Antibody design against the ribosomal-processing cysteine protease Prp from Phascolarctobacterium

Target sequence (possibly a single domain): MIRYELNMTPNDIDLKIAGHDEEHSKEFHAVCGMVSAVSQSCVYGIVHFCDDYELAEYAPGRIRVKAKNQPTARALCLSCVAGLNAIKQQFPSDFEG

Starting antibody Fv (heavy-chain residues are marked H: and light-chain residues L:, each chain numbered sequentially; unprefixed residues are the target's): VH: EVQLQESGPSLVKPSQTLSLTCSVTGVSIDNFVLNWIRKFPGNKFEYMGYIFDPSYTSYNPSLKSRISFTRDTSKNQFYLKLNSVTTEDTATYYCAILQLGIWGAGTTVTVSS VL: DVVMTQSPVSLPVSLGDQASISCRSSQSLLNDNGYSNLHWFLQKPGQSPKLLIYKNSNRASGVPDRFSGSGSGTDFTFKISRVEAEDLGVYFCFQKFQSFYTFGGGTKLEIK

Co-folded model of the target and the binder:
């Protein structure tokens, strides 16, 4: 099951995305592809435009990005979550919580 | 302790391809932006670009399509390939993980007939 | 491209003197985190570059407090309060903008 969480304080961002590497069904495989595209786009933006970040986890089906809560990193992470929210709204049974 | 070491030929003929290896110990390369930089005679540094993963590289526009980077996480190595070299490519080549402030010792490559 | 202009090219000093090196960028280096993404390193012959100052004014680990950086926007200064023999070599400023780095031309610190 796909899960994601964004924790944001005035100083720090912690974005976790996991469970998007399983082959369960045709639908779940397609949804994992959507989640991978959105999450990977966010990671690439962080890597290119941000300086104060850490990829605490970066593997198939498991991403954890820690960053300072700065305008660029905040915008990238909020945009990523907005995309994940849209996917979850269409395919709620493929996500946890 | 994190260490980077460049290896490859010290002499390459014009029009050939320069291939260099960076071997990394003390940290997994998976989670880092992996950089190549070169220093020309006269203390002039040029940033060549980076590789983050197999689908995400960024190259100095001045090197156009002559350059490519790859990596092998199982060997903890990353690689530079520079095609169609000329004498203007004579330089000391460095690999670096600039996020950690760590550079290799450099390898000097001379392009000469 | 962000052009980095470093001066002087050569800086002869006596041991114990203060040394001052200037670096100017073609555009502001202030980022949206509120600091300047400008750094300084030293390279001695046959050695790896050694980071001294990062983000304008922060000393890297193990760097003595006689080394300092200051400045803002486009104009930056690196100082050594009392030059020691081990400080001789070539000093460079460099900057990062959108994961692309450019470098100053270097300043050779040498004994008079």
């Amino acid at each position: 099951m796909i899960r994601y969480e964004l924790n944001m304080t005035p100083n720090d961002i912690d974005l976790k995305i996991a469970g998007h590497d399983e082959e369960h069904s045709k639908e779940f495989h397609a949804v994992c592809g959507m989640v991978s595209a959105v999450s990977q786009s966010c990671v690439y933006g962080i890597v290119h435009f941000c300086d104060d970040y850490e990829l605490a986890e970066y593997a198939p089906g498991r991403i954890r990005v820690k960053a300072k809560n700065q305008p660029t990193a905040r915008a990238l992470c909020l945009s990523c979550v907005a995309g994940l929210n849209a996917i979850k709204q269409q395919f709620p049974s493929d996500f946890e919580g | 302790e994190v260490q980077l070491q460049e290896s490859g030929p010290s002499l390459v003929k014009p029009s050939q391809t320069l291939s260099l290896t960076c071997s990394v110990t003390g940290v997994s390369i998976d989670n880092f932006v992996l950089n190549w930089i070169r220093k020309f005679p006269g203390n002039k540094f040029e940033y060549m670009g980076y590789i983050f993963d197999p689908s995400y590289t960024s190259y100095n526009p001045s090197l156009k399509s002559r350059i490519s980077f790859t990596r092998d996480t199982s060997k903890n190595q990353f690689y530079l390939k520079l095609n169609s070299v000329t004498t203007e490519d004579t330089a000391t080549y460095y690999c670096a993980i600039l996020q950690l402030g760590i550079w290799g010792a450099g390898t000097t490559v001379t392009v000469s007939s | 491209d962000v052009v980095m202009t470093q001066s002087p090219v050569s800086l002869p000093v006596s041991l114990g003197d203060q040394a001052s090196i200037s670096c100017r960028s073609s555009q502001s280096l202030l980022n949206d985190n509120g600091y300047s993404n400008l750094h300084w390193f030293l390279q001695k012959p046959g050695q790896s570059p050694k980071l001294l100052i990062y983000k304008n004014s922060n000393r890297a680990s193990g760097v003595p407090d006689r080394f300092s950086g200051s400045g803002s926007g486009t104009d930056f200064t690196f100082k050594i309060s009392r030059v020691e023999a081990e400080d001789l070599g070539v000093y460079f400023c460099f900057q990062k903008f959108q994961s692309f780095y450019t470098f100053g031309g270097g300043t050779k610190l040498e004994i008079k």

All structures and binding outcomes here are computed predictions, not measurements.

Trial 1. With the starting design as the incumbent, what comes of L:Tyr35Lys in CDR-L1 together with L:Gln98Leu in CDR-L3? Result: The pair is predicted to weaken binding. L:Tyr35 lies against the target's Asp52 and hydrogen-bonds to it, whereas lysine finds no lasting partner despite its complementary charge. Leucine keeps the contact with Phe49, but the backbone hydrogen bond from L:Gln98 to His48 disappears, as does the one joining the backbones of L:Ser99 and His48. Either replacement could be responsible.

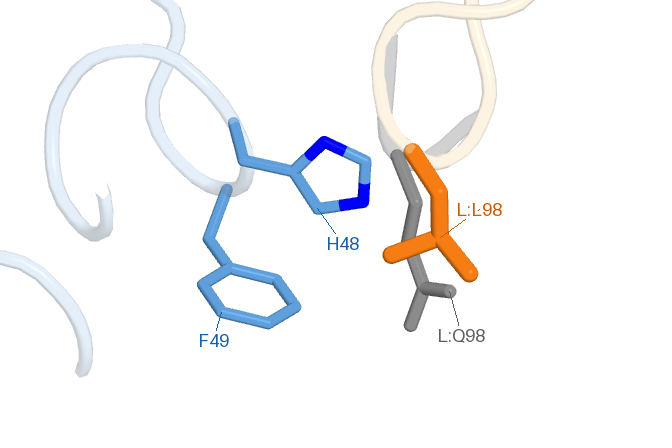
L:Gln98Leu beside His48 and Phe49, with the old side chain gray, the new one orange and target residues blue. The close-ups each come from a single predicted structure, whose polar contacts are dashed; the text counts only contacts that most of the models share.

Trial 2. How do H:Tyr56Thr in CDR-H2 and L:Asn33Ser in CDR-L1 fare together? Result: They underperform the incumbent in silico. Threonine still touches Tyr44 on a target helix but lacks the tyrosine's hydrogen bond to that residue's backbone. Serine stays against Gln70 without the asparagine's bonds to Asp52 and Gln70. Both new side chains are shorter, so lost reach is a plausible cause.

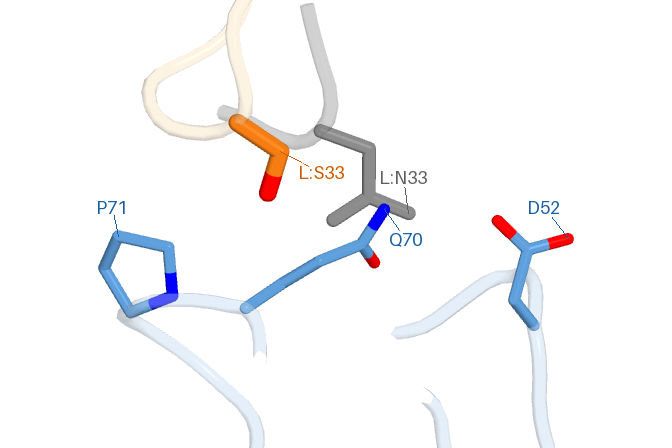
L:Asn33Ser with the target's Asp52, Gln70 and Pro71.

Trial 3. What does L:Tyr35Glu do alone? Result: Predicted binding is essentially unchanged, and the incumbent stays. Glutamate gives up the tyrosine's contacts with Asp52 and puts a negative charge near that aspartate, while L:Asn33 loses its hydrogen bonds. However, the glutamate also forms a salt bridge with the target's Lys68, which may offset these costs.

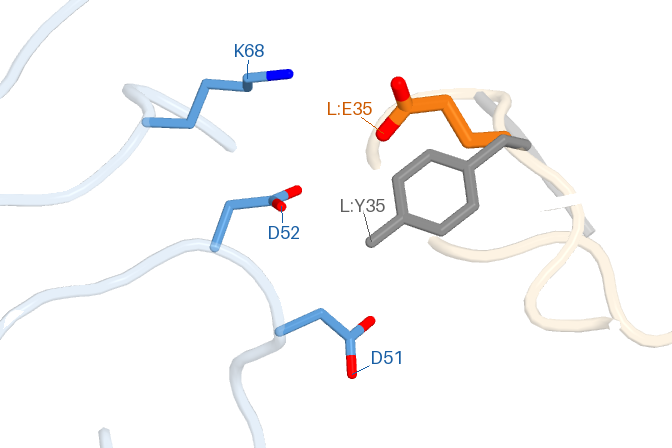
L:Tyr35Glu with the target's Asp51, Asp52 and Lys68.

Trial 4. What follows from the neighboring CDR-L1 replacements L:Asp32Gln and L:Asn33His? Result: The variant is level with the incumbent in silico and is not kept. Glutamine preserves the aspartate's contact with Pro71 and its hydrogen bond to Thr72, though not the bond to the Thr72 backbone. Histidine trades bonds to Asp52 and Gln70 for one to Thr72, and rests along Gln70, Pro71 and Thr72. L:Tyr35 lets go of Asp52 while the heavy chain adds packing, so gains and losses seem to cancel.

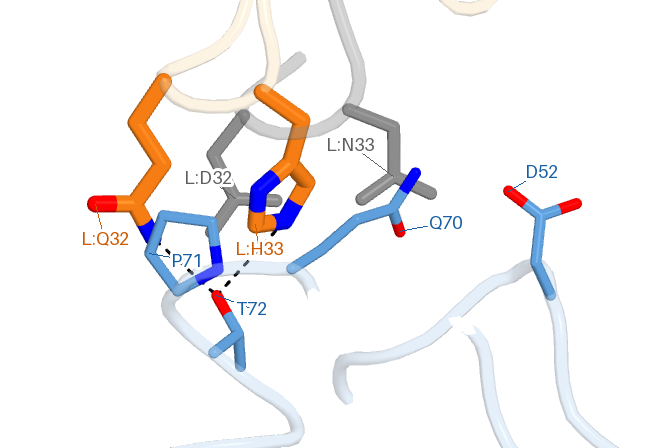
L:Asp32Gln and L:Asn33His with the target's Asp52, Gln70, Pro71 and Thr72.

Trial 5. How does L:Gln98Ile compare with the incumbent? Result: This replacement is predicted to weaken binding. Isoleucine sits against both His48 and Phe49, but the backbone hydrogen bond to His48 goes. So do the backbone pairing of L:Ser99 with His48 and the bonds from L:Asp32 to Thr72. Leucine in trial 1 comes with the same losses at His48, suggesting that a branched hydrophobic side chain here shifts the loop's backbone.

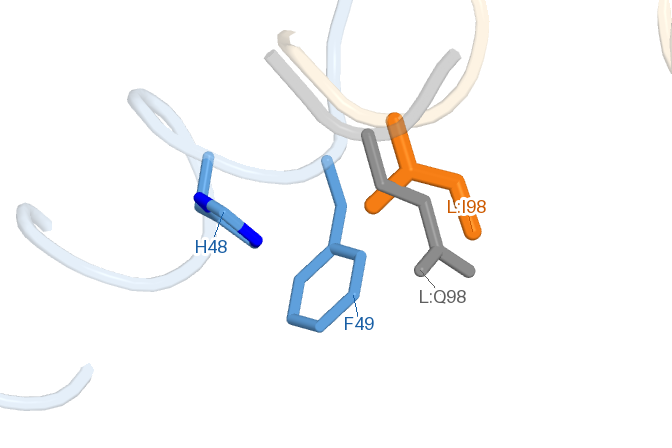
L:Gln98Ile with the target's His48 and Phe49.

Trial 6. What is the effect of H:Tyr56Glu? Result: It underperforms in silico. Like threonine in trial 2, glutamate touches Tyr44 without bonding to its backbone. Farther away, H:Gln99 loses its hydrogen bond to Tyr53, and L:Asp32 loses its bonds to Thr72. A charged side chain is probably a poor substitute for a ring on this largely hydrophobic helix face.

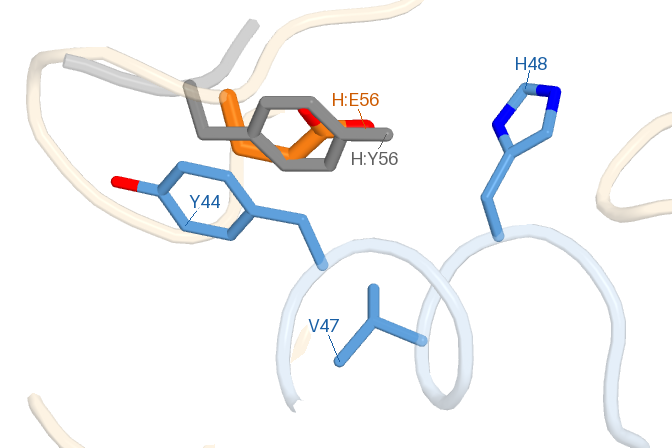
H:Tyr56Glu with the target's Tyr44, Val47 and His48.

Trial 7. What happens with L:Asp32Tyr in CDR-L1 and L:Ser99Phe in CDR-L3? Result: The combination is predicted to weaken binding. Tyrosine only grazes Pro71 and drops the aspartate's hydrogen bonds to Thr72. Phenylalanine stays against His48 but makes none of the serine's bonds to the backbone of Val47 and His48. L:Asn33 also loses its hydrogen bonds. The rings appear to add little in return, though their separate effects are unknown.

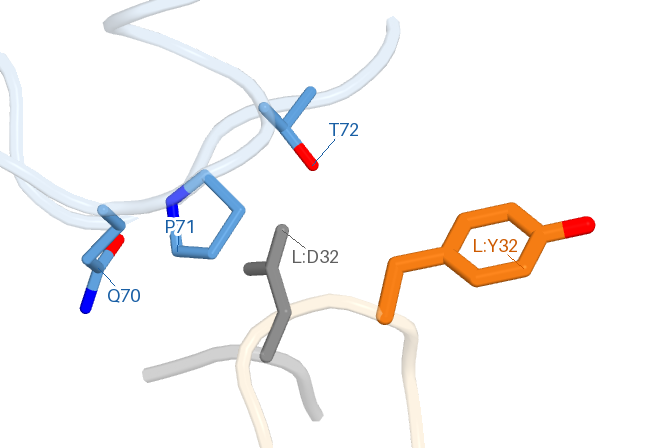
L:Asp32Tyr with the target's Gln70, Pro71 and Thr72.

Trial 8. How does the design respond to H:Phe52Trp in CDR-H2 plus L:Tyr35His? Result: It underperforms by a wide margin in silico. H:Phe52 occupies a hydrophobic patch formed by Val43, Tyr44 and Val47 on a helix and Leu55 and Tyr58 on a strand. Tryptophan touches the same residues, but nearby H:Tyr56 loses its bond to the Tyr44 backbone. Histidine leaves Asp52 and settles on nothing else. Crowding at one site and lost contact at the other may both contribute.

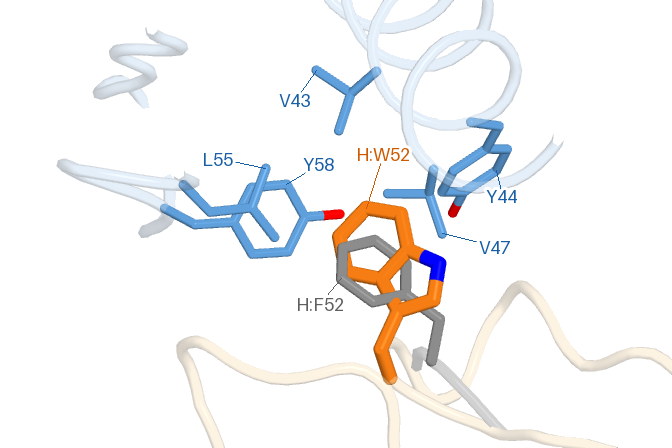
H:Phe52Trp with the target's Val43, Tyr44, Val47, Leu55 and Tyr58.

Trial 9. What comes of H:Gln99Arg in CDR-H3 together with L:Asp32Ala? Result: The pair is predicted to strengthen binding and becomes the incumbent. Arginine keeps the glutamine's hydrogen bond to Tyr53, adds one to its backbone, and lies against Asp51 and Tyr53. Alanine merely brushes Pro71 and Thr72, and L:Asn33 and L:Tyr35 lose their bonds to Asp52, while the heavy chain gains contact with Val47 and Leu55. Adding a positive charge and removing a negative one plausibly suits the acidic Asp51–Asp52 loop, but neither replacement can be credited alone.

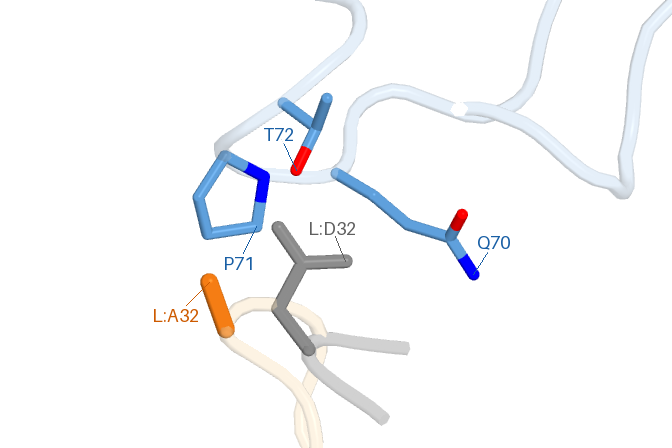
L:Asp32Ala with the target's Gln70, Pro71 and Thr72.

Trial 10. Against this incumbent, what does H:Ser58Asp in CDR-H2 do? Result: It outperforms in silico and is carried forward with the replacements from trial 9. Neither serine nor aspartate holds a lasting contact with the target. Elsewhere, H:Tyr56 comes to rest against His48 and H:Arg99 gains a bond to the Asp51 backbone, while hydrogen bonds from H:Tyr50, H:Tyr56 and L:Gln98 are lost. The contacts do not clearly explain the gain, which may be indirect.

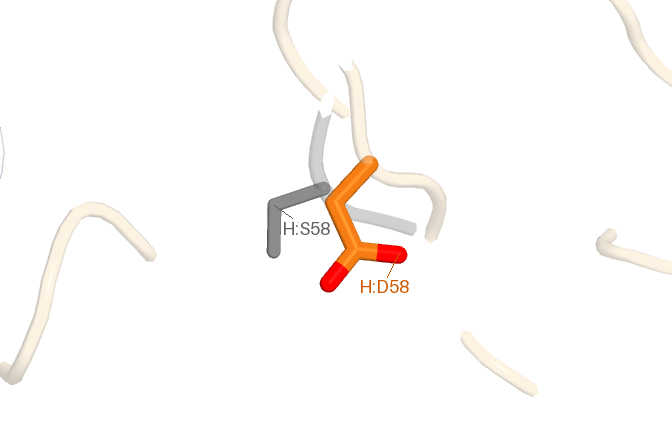
H:Ser58Asp, with no target residue near enough to be drawn.

Trial 11. What is the effect of H:Arg99Leu? Result: This replacement is predicted to weaken binding greatly. Leucine still lies against Asp51 and Tyr53, but the hydrogen bonds to Tyr53 and to the backbone of both residues vanish, along with the positive charge. With no other contact changing, the arginine's value appears to lie in its polar, charged tip.

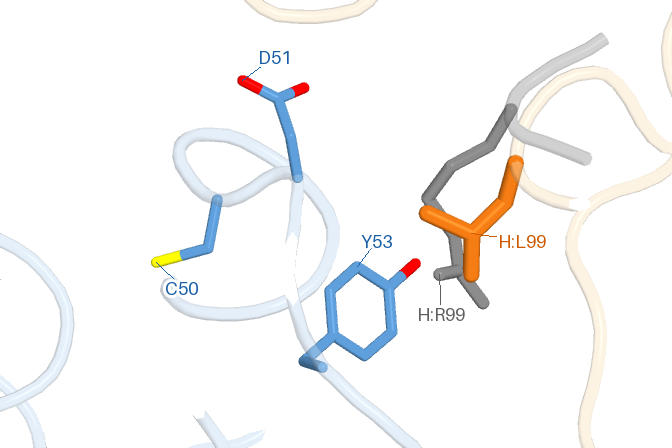
H:Arg99Leu with the target's Cys50, Asp51 and Tyr53.

Trial 12. How do L:Asn33Tyr and L:Tyr35His fare together? Result: They underperform the incumbent severely in silico. In the incumbent, L:Asn33 touches Gln70 and Pro71 and hydrogen-bonds to Thr72 and its backbone, while L:Tyr35 now lies against Asp51 and bonds to it. The incoming tyrosine keeps Pro71 and a bond to Thr72 but loses Gln70 and the backbone bond. Histidine again finds no stable partner, and H:Arg99 loses its bond to the Asp51 backbone. A looser hold on both Asp51 and Thr72 may explain the drop.

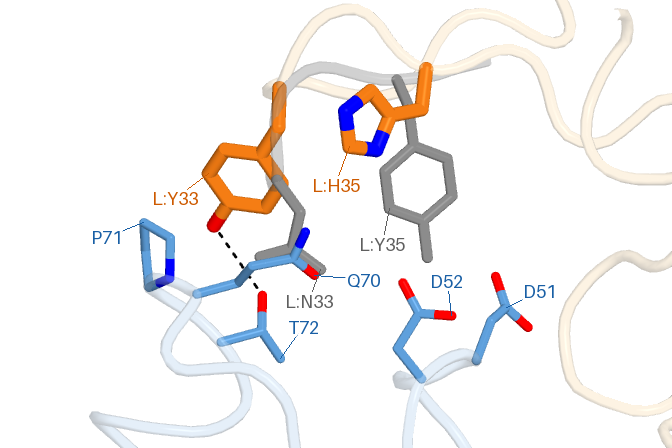
L:Asn33Tyr and L:Tyr35His with the target's Asp51, Asp52, Gln70, Pro71 and Thr72.

Trial 13. What follows from L:Tyr35Arg and L:Asn37Arg, both in CDR-L1? Result: Together they are predicted to weaken binding sharply. Both original residues hydrogen-bond to Asp51, whereas L:Arg35 makes no consistent contact and L:Arg37 only skims it. H:Arg99 loses its bond to the Asp51 backbone, and L:Asn33 its bonds to Thr72. L:Lys96 and L:Lys55 already form salt bridges with Asp51 and Asp52, respectively, so further long, positive side chains may have no useful place here.

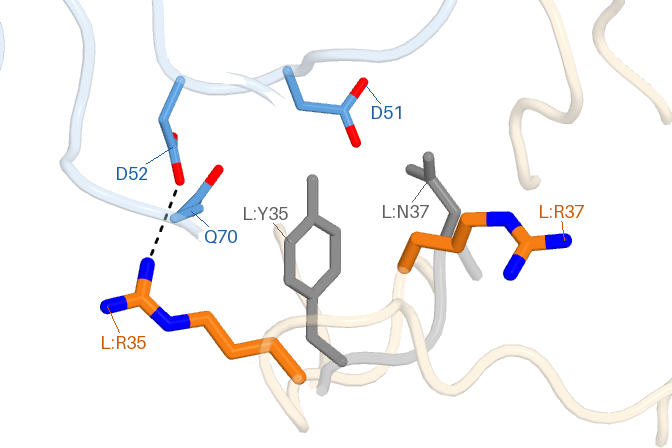
L:Tyr35Arg and L:Asn37Arg with the target's Asp51, Asp52 and Gln70.

Trial 14. What does L:Asn33Thr do alone? Result: It underperforms markedly in silico. Threonine retains contact with Gln70 and Pro71 but makes no hydrogen bond to Thr72 or its backbone. Contacts from L:Tyr35 and H:Arg99 to Asp51 also thin out. The asparagine's amide probably reaches farther than threonine's hydroxyl, which may matter more now that L:Asp32 is no longer there to bond to Thr72.

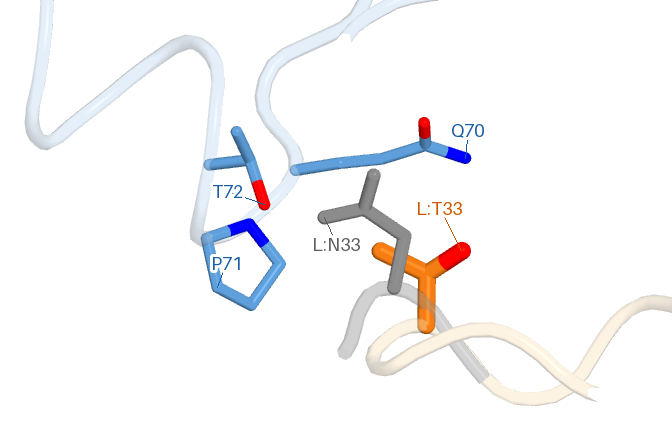
L:Asn33Thr with the target's Gln70, Pro71 and Thr72.

Trial 15. How does the CDR-H2 pair H:Phe52Leu and H:Tyr56Ile compare? Result: Predicted binding stays about the same, so the incumbent remains. Leucine keeps Leu55 and Tyr58 but withdraws from Val43, Tyr44 and Val47. Isoleucine covers Val43 and Tyr44, giving up the tyrosine's contact with Val47 and its packing and hydrogen bond with His48. H:Asp53 leaves Tyr44, but H:Tyr50 picks up Val47 and H:Ser55 bonds to Gln40. The hydrophobic patch thus stays covered, which may explain the tolerance.

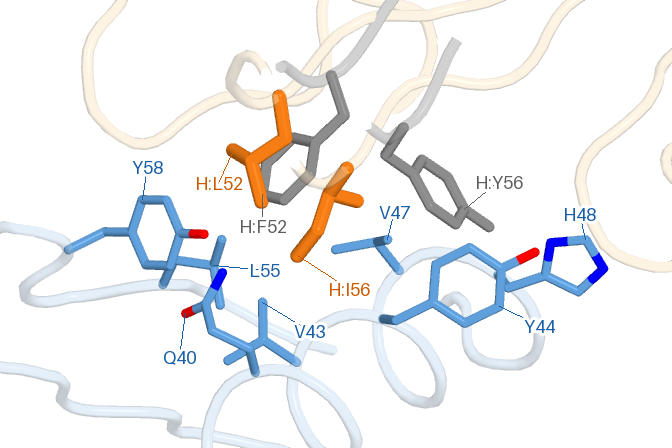
H:Phe52Leu and H:Tyr56Ile with the target's Gln40, Val43, Tyr44, Val47, His48, Leu55 and Tyr58.

Trial 16. What happens with L:Lys55His in CDR-L2 and L:Ser99Leu? Result: The variant roughly matches the incumbent in silico and is not adopted. Histidine forfeits the lysine's salt bridge to Asp52 and makes only glancing contact with the acidic loop. Leucine exchanges the serine's bond to the His48 backbone for packing against Val47 and His48. That packing may compensate for the polar losses, or both replacements may simply matter little.

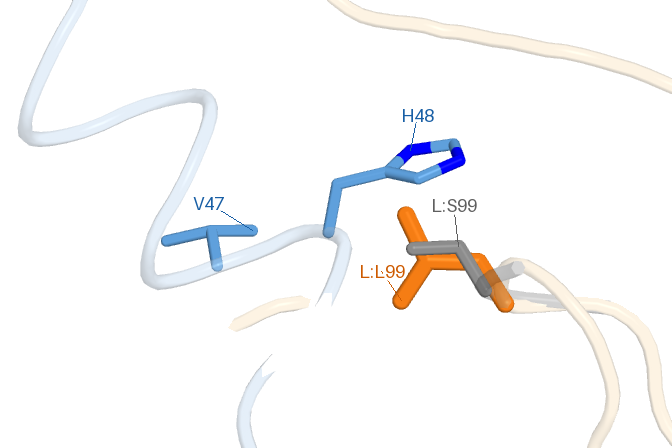
L:Ser99Leu with the target's Val47 and His48.

Trial 17. What is the effect of H:Phe52Trp by itself? Result: It is predicted to weaken binding. As in trial 8, tryptophan touches the same target residues as phenylalanine, so its extra size brings no new partner, and here H:Val33 loses contact with Val47. The larger ring may crowd the site, although the contacts account for the decline only in part.

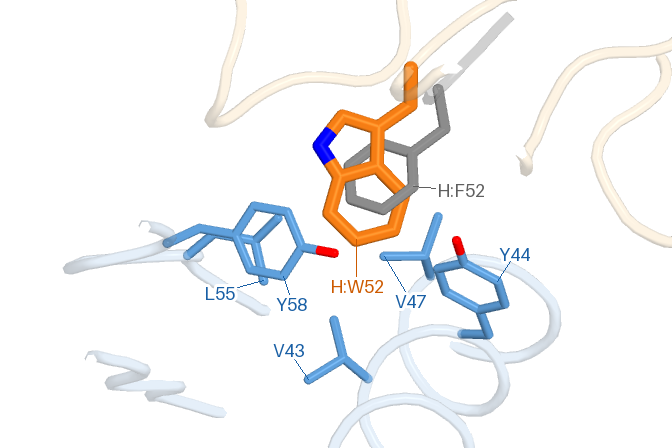
H:Phe52Trp with the target's Val43, Tyr44, Val47, Leu55 and Tyr58.

The best design overall is the incumbent from trial 10, carrying H:Ser58Asp, H:Gln99Arg and L:Asp32Ala. It far outperforms the starting design in silico, and its interface is predicted with confidence.

Final sequence: VH: EVQLQESGPSLVKPSQTLSLTCSVTGVSIDNFVLNWIRKFPGNKFEYMGYIFDPSYTDYNPSLKSRISFTRDTSKNQFYLKLNSVTTEDTATYYCAILRLGIWGAGTTVTVSS VL: DVVMTQSPVSLPVSLGDQASISCRSSQSLLNANGYSNLHWFLQKPGQSPKLLIYKNSNRASGVPDRFSGSGSGTDFTFKISRVEAEDLGVYFCFQKFQSFYTFGGGTKLEIK

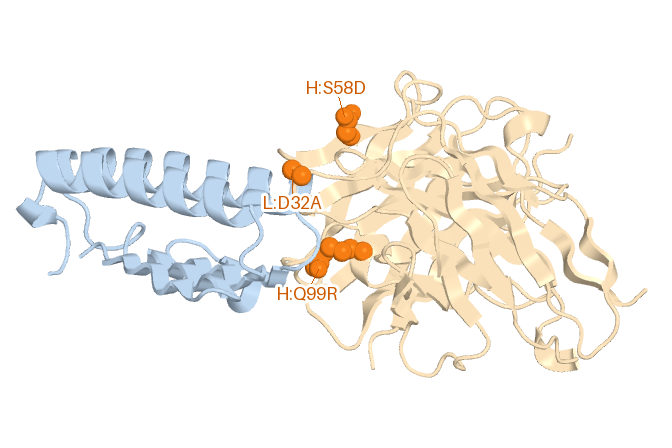
The whole final complex, with the target pale blue, the binder pale orange and the side chains that differ from the start as orange spheres.

What does this target want from a binder? Over Val43, Tyr44, Val47, Leu55 and Tyr58, the predictions favor hydrophobic cover of moderate size. H:Phe52 and H:Tyr56 supply it, with H:Asp53 hydrogen-bonding to the target's tyrosines. Leucine and isoleucine are tolerated there as a pair, but H:Trp52 and H:Glu56 are disfavored.

Around Asp51, Asp52 and Tyr53, the predictions favor well-placed hydrogen-bond donors and positive charges. H:Arg99 has the clearest support, and L:Tyr35, L:Asn37, L:Lys96 and L:Lys55 complete the network, though the last can be replaced alongside L:Ser99Leu at little predicted cost. Positive charge alone does not seem enough: every variant with lysine, arginine or histidine in place of L:Tyr35 underperforms, always with a second replacement present, while glutamate is neutral in the starting design.

Beside Gln70, Pro71 and Thr72, the predictions favor a polar side chain able to reach Thr72, as L:Asn33 does next to the small L:Ala32. They also favor L:Gln98 beside His48, and H:Asp58 for reasons that remain unclear. The replacements they most clearly disfavor keep the packing but shed hydrogen bonds, as H:Arg99Leu, L:Asn33Thr and L:Gln98Ile do.